Biochemist: A cysteine sits on a strand at this site of the target, a BirA family biotin operon repressor/biotin-[acetyl-CoA-carboxylase] ligase from Algisphaera agarilytica.

The target sequence is MLTFHFEEIGSTSDEAKRLIVEHADQIVLVWADTQTQSRGSHGRSWKSPQGGAWFSLAVPMPRPEAATPVVVGEALIETLSSYCDGLTLKHPNDILRHGKKLVGILCEQTLSAGRSPEEQPPTTVIVGVGINANFAASELGDDLRTPPTSLRDILGHDVDLNELIQASAKTILARLRP

The starting 69-residue minibinder is MAKVKFIITVEWDNKDEPEEYEATSQEELYELIEELRQEGYELYEDDDDDDDDEDRPEPINITIKWSSD

Here is the predicted structure of the unmutated complex.
């Protein structure tokens, strides 16, 4: 697994898409301290203040699987269960803690139709994840659809972001490619 | 298992606008991908003759997103 870390980037998912061109058949992890152009579901912005776990994992996959967001969500719940309880998957995009949004998930898969079968690039799923970690959820403002929470609000202390991101990526990868 | 809806966006090097499709099952998604790949092959001339790579369309990008709605 190749890991790339940025202090600030537009989107970890967009960078992961660029990197897989040069790193075909490799697993790529991109994470950032802040994002300036990250997106949530339905074209909404995903606020990415400093202190969150903002990452994208690029995994070579032979073809799209309907269960991919469920597999990712279950992997993240497994990892986060060592931090807190009361986690539920709101398929396909959210993990809630006691009904408040803790994690955003955005899966997408790119492939080229190719000019011929011999020129088909590897199909790669891009797993975009945002975990509200080391900041007060009030920094995200008011979202009337689903109120946010954070690990800081839940735990009363901060967590090791690199450790959380690496554990999350490892569990996601193990479940996508068992 | 919740119902899966796929949003498929197809970008062609030689078109100004992306094309958007929907699929409501994994089987329907795979059929659509295969049809889109066949259209890509139909755009190419037989290249056992002196094709100019500069005139060929760039690879088509197909982006698949999972939707809850």
């Amino acid at each position: 697994m190749l890991t790339f870390h940025f202090e600030e980037i537009g989107s970890t998912s967009d960078e992961a898409k660029r990197l897989i061109v040069e790193h075909a058949d490799q697993i790529v992890l991109v994470w950032a301290d802040t994002q300036t152009q990250s997106r949530g579901s339905h074209g909404r912005s995903w606020k990415s203040p400093q202190g969150g776990a903002w990452f994208s994992l690029a995994v070579p996959m032979p073809r799209p699987e309907a269960a991919t967001p469920v597999v990712v969500g279950e992997a993240l719940i497994e990892t986060l269960s060592s931090y807190c309880d009361g986690l539920t998957l709101k398929h396909p995009n959210d993990i809630l803690r006691h009904g408040k949004k803790l994690v955003g998930i955005l899966c997408e898969q790119t492939l080229s139709a190719g000019r011929s079968p011999e020129e088909q690039p590897p199909t790669t799923v891009i797993v975009g994840v945002g975990i509200n970690a080391n900041f007060a959820a009030s920094e995200l403002g008011d979202d009337l659809r689903t109120p946010p929470t954070s690990l800081r609000d839940i735990l009363g202390h901060d967590v090791d972001l690199n450790e959380l991101i690496q554990a999350s990526a490892k569990t996601i990868l193990a479940r996508l490619r068992p | 298992m919740a119902k899966v809806k796929f949003i498929i966006t197809v970008e062609w090097d030689n078109k100004d606008e992306p094309e958007e499709y929907e699929a409501t099952s994994q089987e329907e998604l795979y059929e659509l991908i295969e049809e889109l790949r066949q259209e890509g092959y139909e755009l190419y001339e037989d290249d056992d003759d002196d094709d100019d790579d500069e005139d060929r369309p760039e690879p088509i990008n197909i982006t698949i997103k999972w939707s809850s709605d």

How does the binder sit?

Structural biologist: Its third strand pairs with the target strand running from that cysteine, Cys107, while its helix lies against target loops around Pro64 and Arg115. All structures and outcomes here are computed, so real binding may differ.

Biochemist: The first trial mutates the binder with Tyr30→Phe, Ile64→Arg and Asp69→Ile. What happens?

Structural biologist: The modelled interface deteriorates, so the starting design stays. Helix residue Tyr30 loses the hydroxyl that may bond to the backbone of target Pro64, and a charge replaces Ile64 against greasy target Leu111. With no reliable pose, either explanation is tentative.

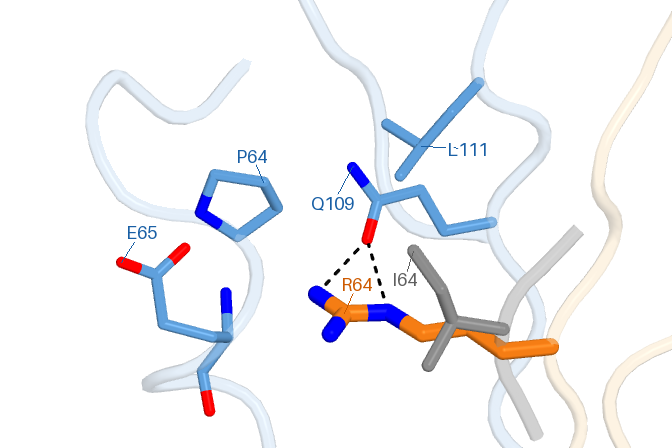
Ile64→Arg near target Gln109 and Leu111, with the old side chain gray, the new orange and target residues blue. Throughout, dashed lines are the polar contacts of just the one model drawn; the text goes by what most predictions agree on, which may be fewer bonds.

Biochemist: What about Leu29→Met, Tyr41→Gln and Arg56→Glu?

Structural biologist: They perform about the same in silico and are dropped. In the starting helix, Leu29 touches target Pro64, and Tyr41 lies against the Arg115 loop. The variant's placement is too uncertain to interpret.

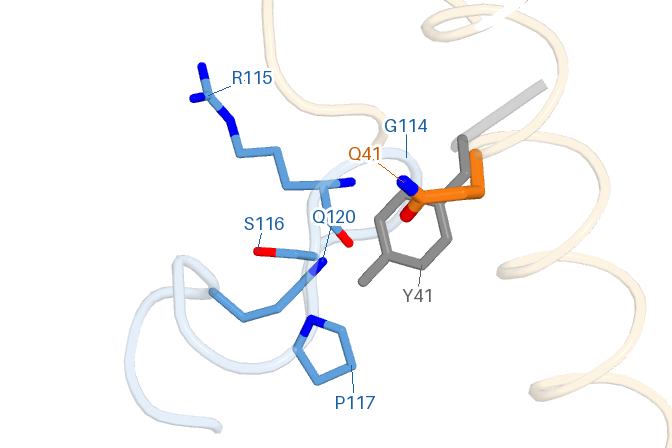
Tyr41→Gln near target Arg115, Ser116 and Pro117.

Biochemist: And Tyr30→Leu, Asn61→Glu and Ser68→Ala?

Structural biologist: No real change is expected, and none is kept. Leucine removes Tyr30's ring from target Arg63 and Pro64, but again no dependable pose emerges.

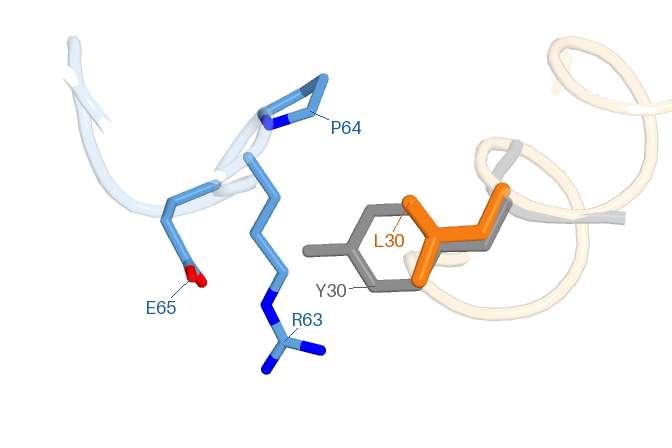
Tyr30→Leu near target Arg63, Pro64 and Glu65.

Biochemist: Next come Pro59→His, Ile60→Leu and Asn61→Asp, on the third strand.

Structural biologist: The modelled interface improves, and all are kept. These positions had little contact before. Now His59 hydrogen-bonds to target Arg115, Leu60 pairs backbones with target Ala113, and Asp61 bonds to target Ser112 and forms a salt bridge with Arg115. The longer strand pairing plausibly contributes.

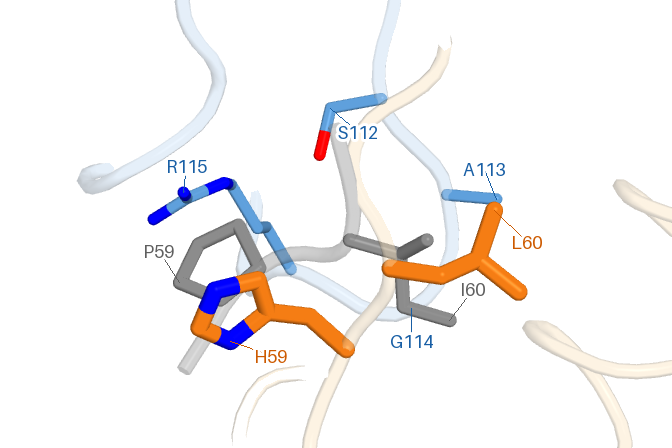
Pro59→His and Ile60→Leu near target Ala113, Gly114 and Arg115.

Biochemist: What do Gln26→Glu and Arg37→Leu do in the helix?

Structural biologist: They are expected to help, and both carry forward. Glu26 keeps the bond to the backbone of target Ala66 but loses the one to Glu65. Leu37 only grazes target Leu111 to Ala113, so these contacts hardly explain the gain.

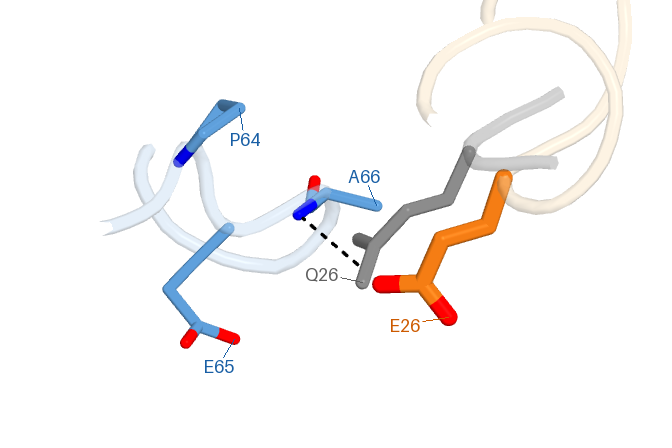
Gln26→Glu near target Glu65 and Ala66.

Biochemist: How about Lys3→Asp, Val10→Ala and Trp66→Phe?

Structural biologist: That variant underperforms in silico and is set aside. On the third strand, phenylalanine still touches target Pro69 and Cys107 but loses tryptophan's bond to the Ala66 backbone. The other mutations make no lasting target contact, though they could affect the fold.

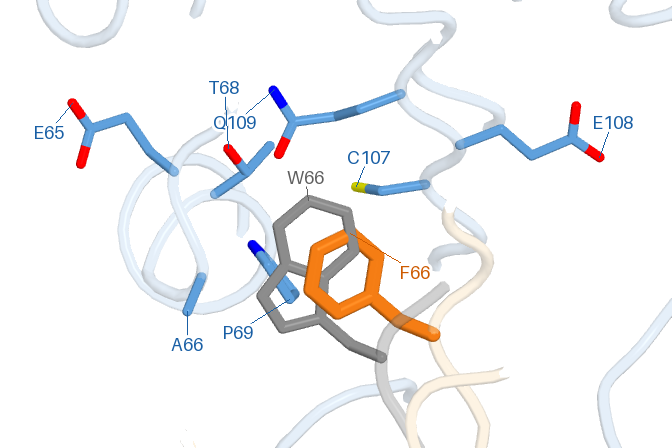
Trp66→Phe near target Ala66, Pro69 and Cys107.

Biochemist: Then Gly40→Arg, Thr63→Leu and Ser68→Pro?

Structural biologist: The modelled interface is about as good as before, so none is adopted. Pro68 adds target His42 to serine's contact with Pro92, and Arg40 reaches target Ala113. However, binder Tyr44 slips off target Gly114 and Arg115, perhaps cancelling any gain.

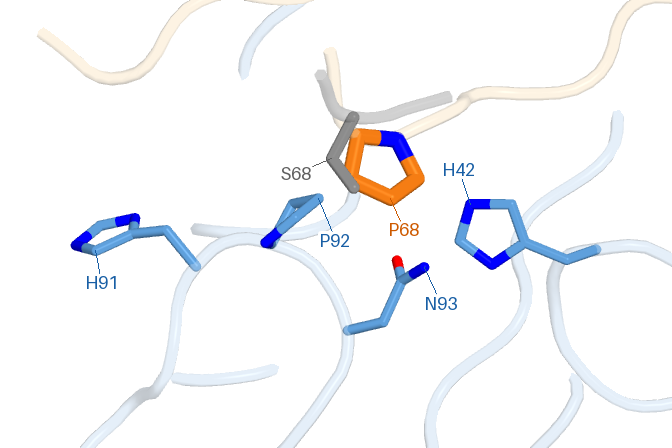
Ser68→Pro near target His42 and Pro92.

Biochemist: And Met1→Asn and Tyr41→Arg together with Ser68→Pro?

Structural biologist: This is expected to be a stronger binder and becomes the best design so far. Neither Asn1 nor Arg41 holds the target steadily. Pro68 again rests against target His42 and Pro92, ring against rings, making it a plausible but unproven contributor.

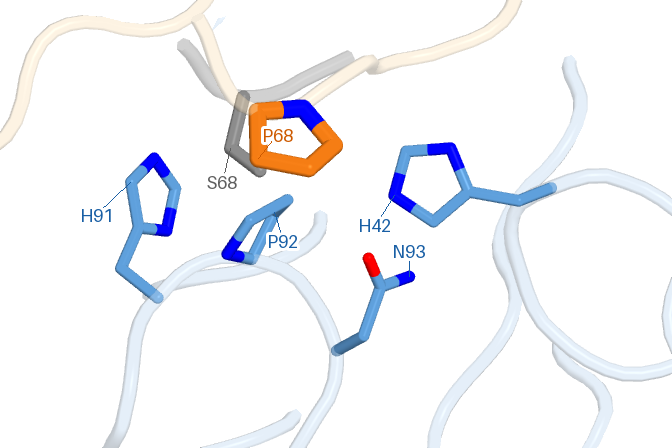
Ser68→Pro beside target His42, His91 and Pro92.

Biochemist: What follows from Asp61→Thr, Ile62→Met and Trp66→Thr?

Structural biologist: The design outperforms in silico, and all are retained. Thr61 gives up the salt bridge but still bonds to target Ser112, and Met62 preserves the pairing with target Leu111. Thr66 trades tryptophan's broad contact for a small one with target Pro69 and Pro92. Binder Tyr30 gains a bond to target Glu65, and Tyr44 one to the Ala113 backbone. Threonine suits strands, so the binder may settle better overall.

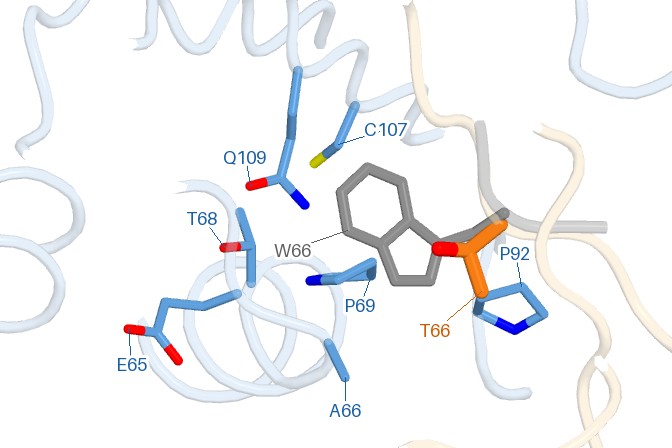
Trp66→Thr near target Pro69, Pro92 and Cys107.

Biochemist: Now Lys3→Asp, Gly40→Arg and Thr66→Phe?

Structural biologist: They are expected to hurt badly and are discarded. Arg40 bonds to the backbone of the target's Arg115 loop, and Phe66 spreads over target Cys107 to Gln109. Despite those additions, binder Val4 leaves target His91, and Tyr30 loses its bond to target Glu65.

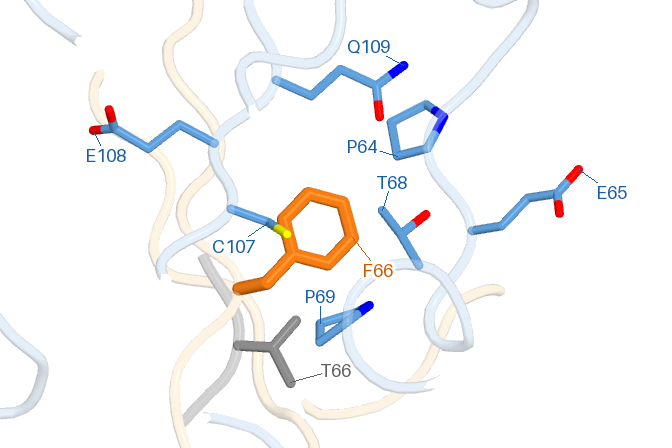
Thr66→Phe near target Pro69, Cys107 and Gln109.

Biochemist: What about Met62→Leu, Thr63→Leu and Thr66→Phe?

Structural biologist: The result is roughly level in silico, so the best design so far stands. Leu62 adds a backbone bond to target Thr110, while Leu63 swaps its bond to Thr110 for contact with target Glu108. Phe66 again spreads widely, and Tyr30 again lets go of target Glu65.

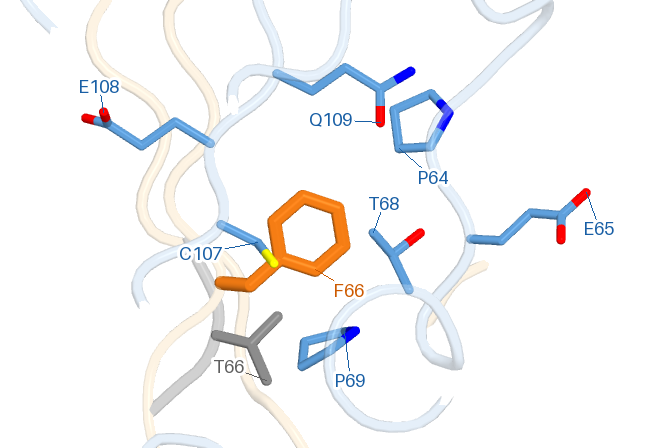
Thr66→Phe beside target Pro64, Cys107 and Glu108.

Biochemist: And just Met62→Leu with Thr66→Phe?

Structural biologist: This is expected to be a weaker binder and is not kept. Leu62 pairs with target Leu111 as methionine does, and the same Val4 and Tyr30 contacts vanish. Comparison with the previous trial suggests that Leu63 compensates in this background.

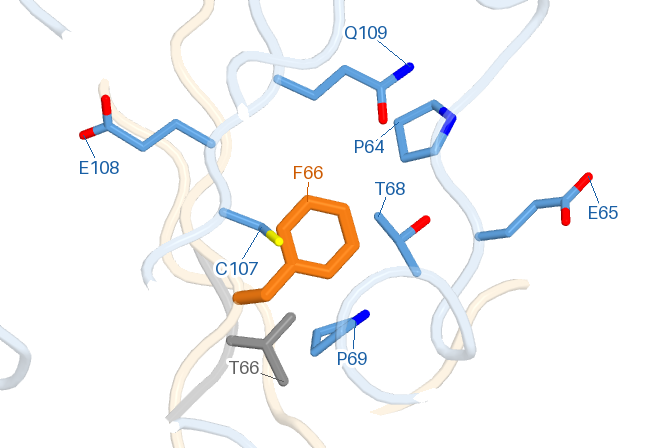
Thr66→Phe near target Thr68, Pro69 and Cys107.

Biochemist: How do Lys3→Asp, Gly40→Arg and Thr61→Asp fare?

Structural biologist: The modelled interface deteriorates sharply, so they are dropped. Asp61 restores the salt bridge with target Arg115, yet the Val4 and Tyr30 contacts go again, this time without Phe66. Asp3, in a loop, merely brushes target His91.

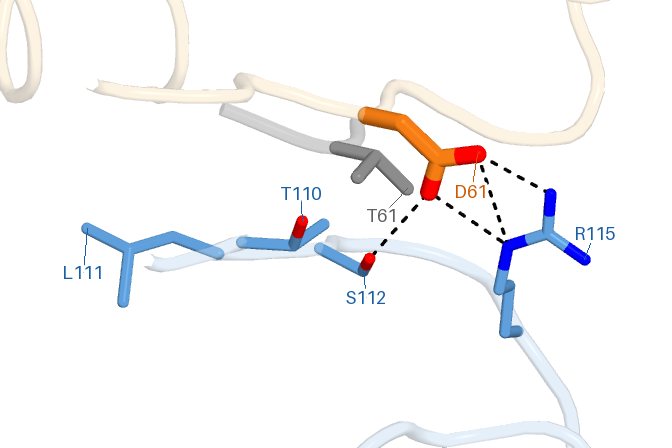
Thr61→Asp near target Ser112 and Arg115.

Biochemist: Next are Ile33→His, Glu58→Ile and Thr63→Phe.

Structural biologist: They underperform severely in silico and are left behind. Phenylalanine cannot reproduce Thr63's side-chain hydrogen bonding near target Thr110, and histidine brings polarity to the helix near target Pro64. Without a trustworthy pose, the cause remains open.

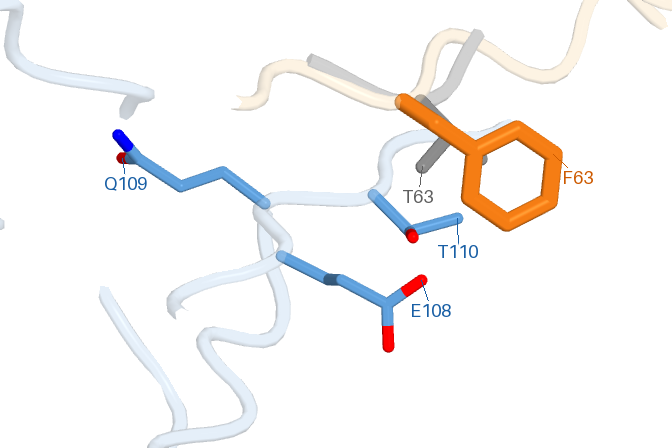
Thr63→Phe near target Glu108 to Thr110, with the variant laid onto the earlier design's pose.

Biochemist: What about Lys3→Asp with Thr66→Phe?

Structural biologist: A much weaker binder is expected, and neither is kept. Phe66 touches more of the target than threonine does, but binder Tyr30, Thr63 and Lys65 lose their polar links to target Glu65, Thr110 and Glu108, respectively. Every variant carrying Asp3 has fallen behind, though it never appears alone.

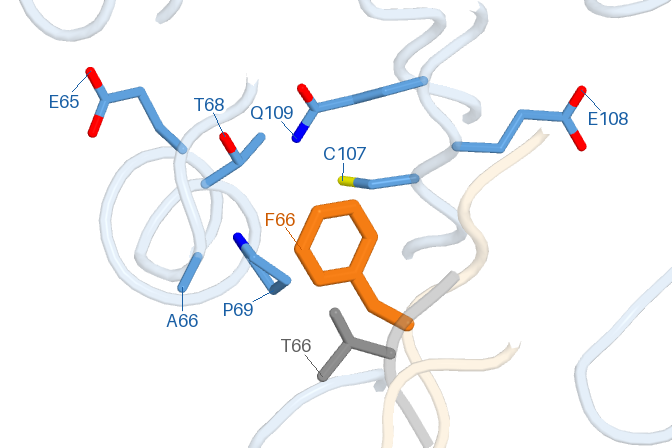
Thr66→Phe near target Ala66, Cys107 and Glu108.

Biochemist: And Leu29→Phe, Glu58→Pro and His59→Gln?

Structural biologist: These are expected to hurt considerably and are not adopted. Phe29 extends from target Ala66 to Pro64 and Glu65, while positions 58 and 59 make little contact either way. Binder Tyr44 loses its backbone bond to target Arg115, and Thr63 its bond to Thr110, perhaps because the binder shifts.

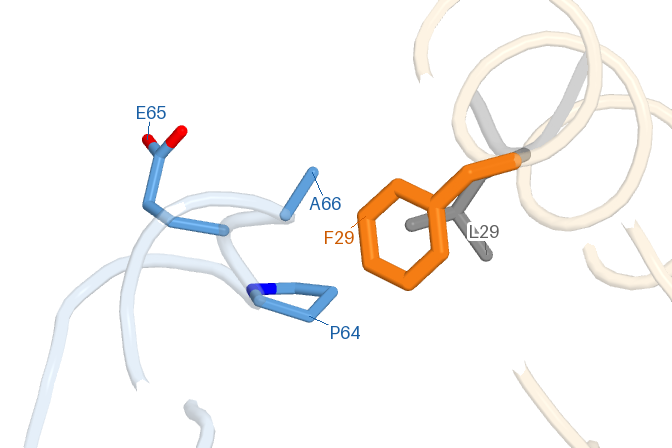
Leu29→Phe near target Pro64, Glu65 and Ala66.

Biochemist: What of Tyr44→Glu and Leu60→Ile?

Structural biologist: The modelled interface deteriorates greatly, and both are dropped. Ile60 keeps the pairing with target Ala113, but Glu44 loses all of tyrosine's packing and hydrogen bonding along target Ala113 to Arg115. That points to the missing aromatic side chain as the likelier cause.

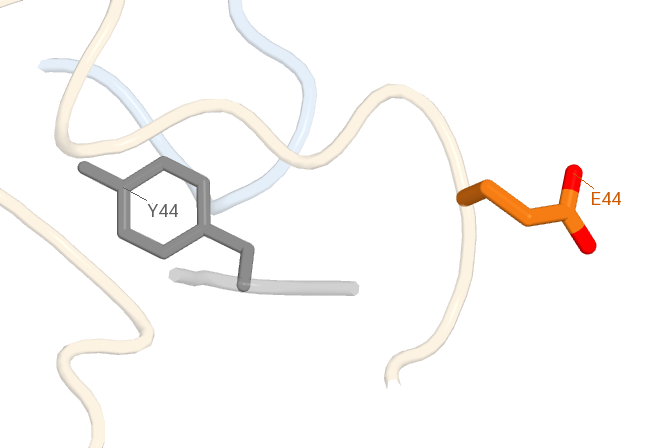
Tyr44→Glu, with the old binder laid onto the new pose and no target residue close enough to draw.

Biochemist: Which design comes out best overall?

Structural biologist: The one from the ninth trial, combining the mutations kept in trials four, five, eight and nine. Its interface is confidently modelled, and it is expected to be a far stronger binder than the start.

Its sequence is NAKVKFIITVEWDNKDEPEEYEATSEEELYELIEELLQEGRELYEDDDDDDDDEDRPEHLTMTIKTSPD

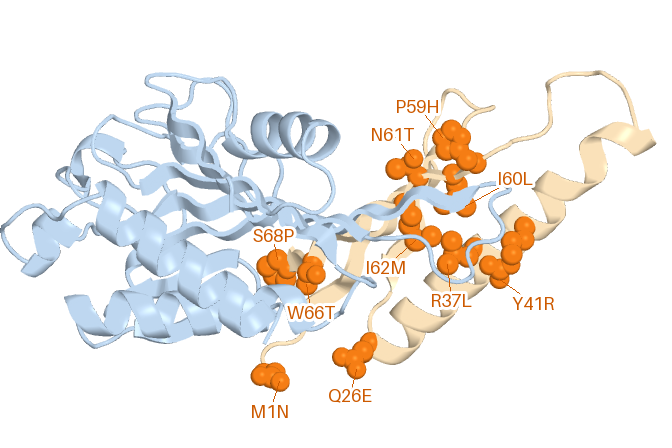
The final complex, with the target pale blue, the binder pale orange and side chains that differ from the start as orange spheres.

Biochemist: So what does this target want from a binder?

Structural biologist: The predictions favor a strand whose positions 60, 62 and 64 pair with target Ala113, Leu111 and Gln109, and carry hydrophobic side chains. Between them, threonines at 61 and 63 bond to target Ser112 and Thr110, followed by Lys65 opposite target Glu108. Compact Thr66 and Pro68 fit against target Pro69, Pro92 and His42, with binder Val4 covering target His91.

On the helix, the predictions favor tyrosines that can both pack and hydrogen-bond: Tyr30 by target Glu65 and Ala66, and Tyr44 along target Ala113 to Arg115.

They argue against glutamate at 44, aspartate at 3 and phenylalanine at 66, although these were only tried alongside other mutations. Above all, avoid adding bulk or a salt bridge at the cost of existing contacts along the interface.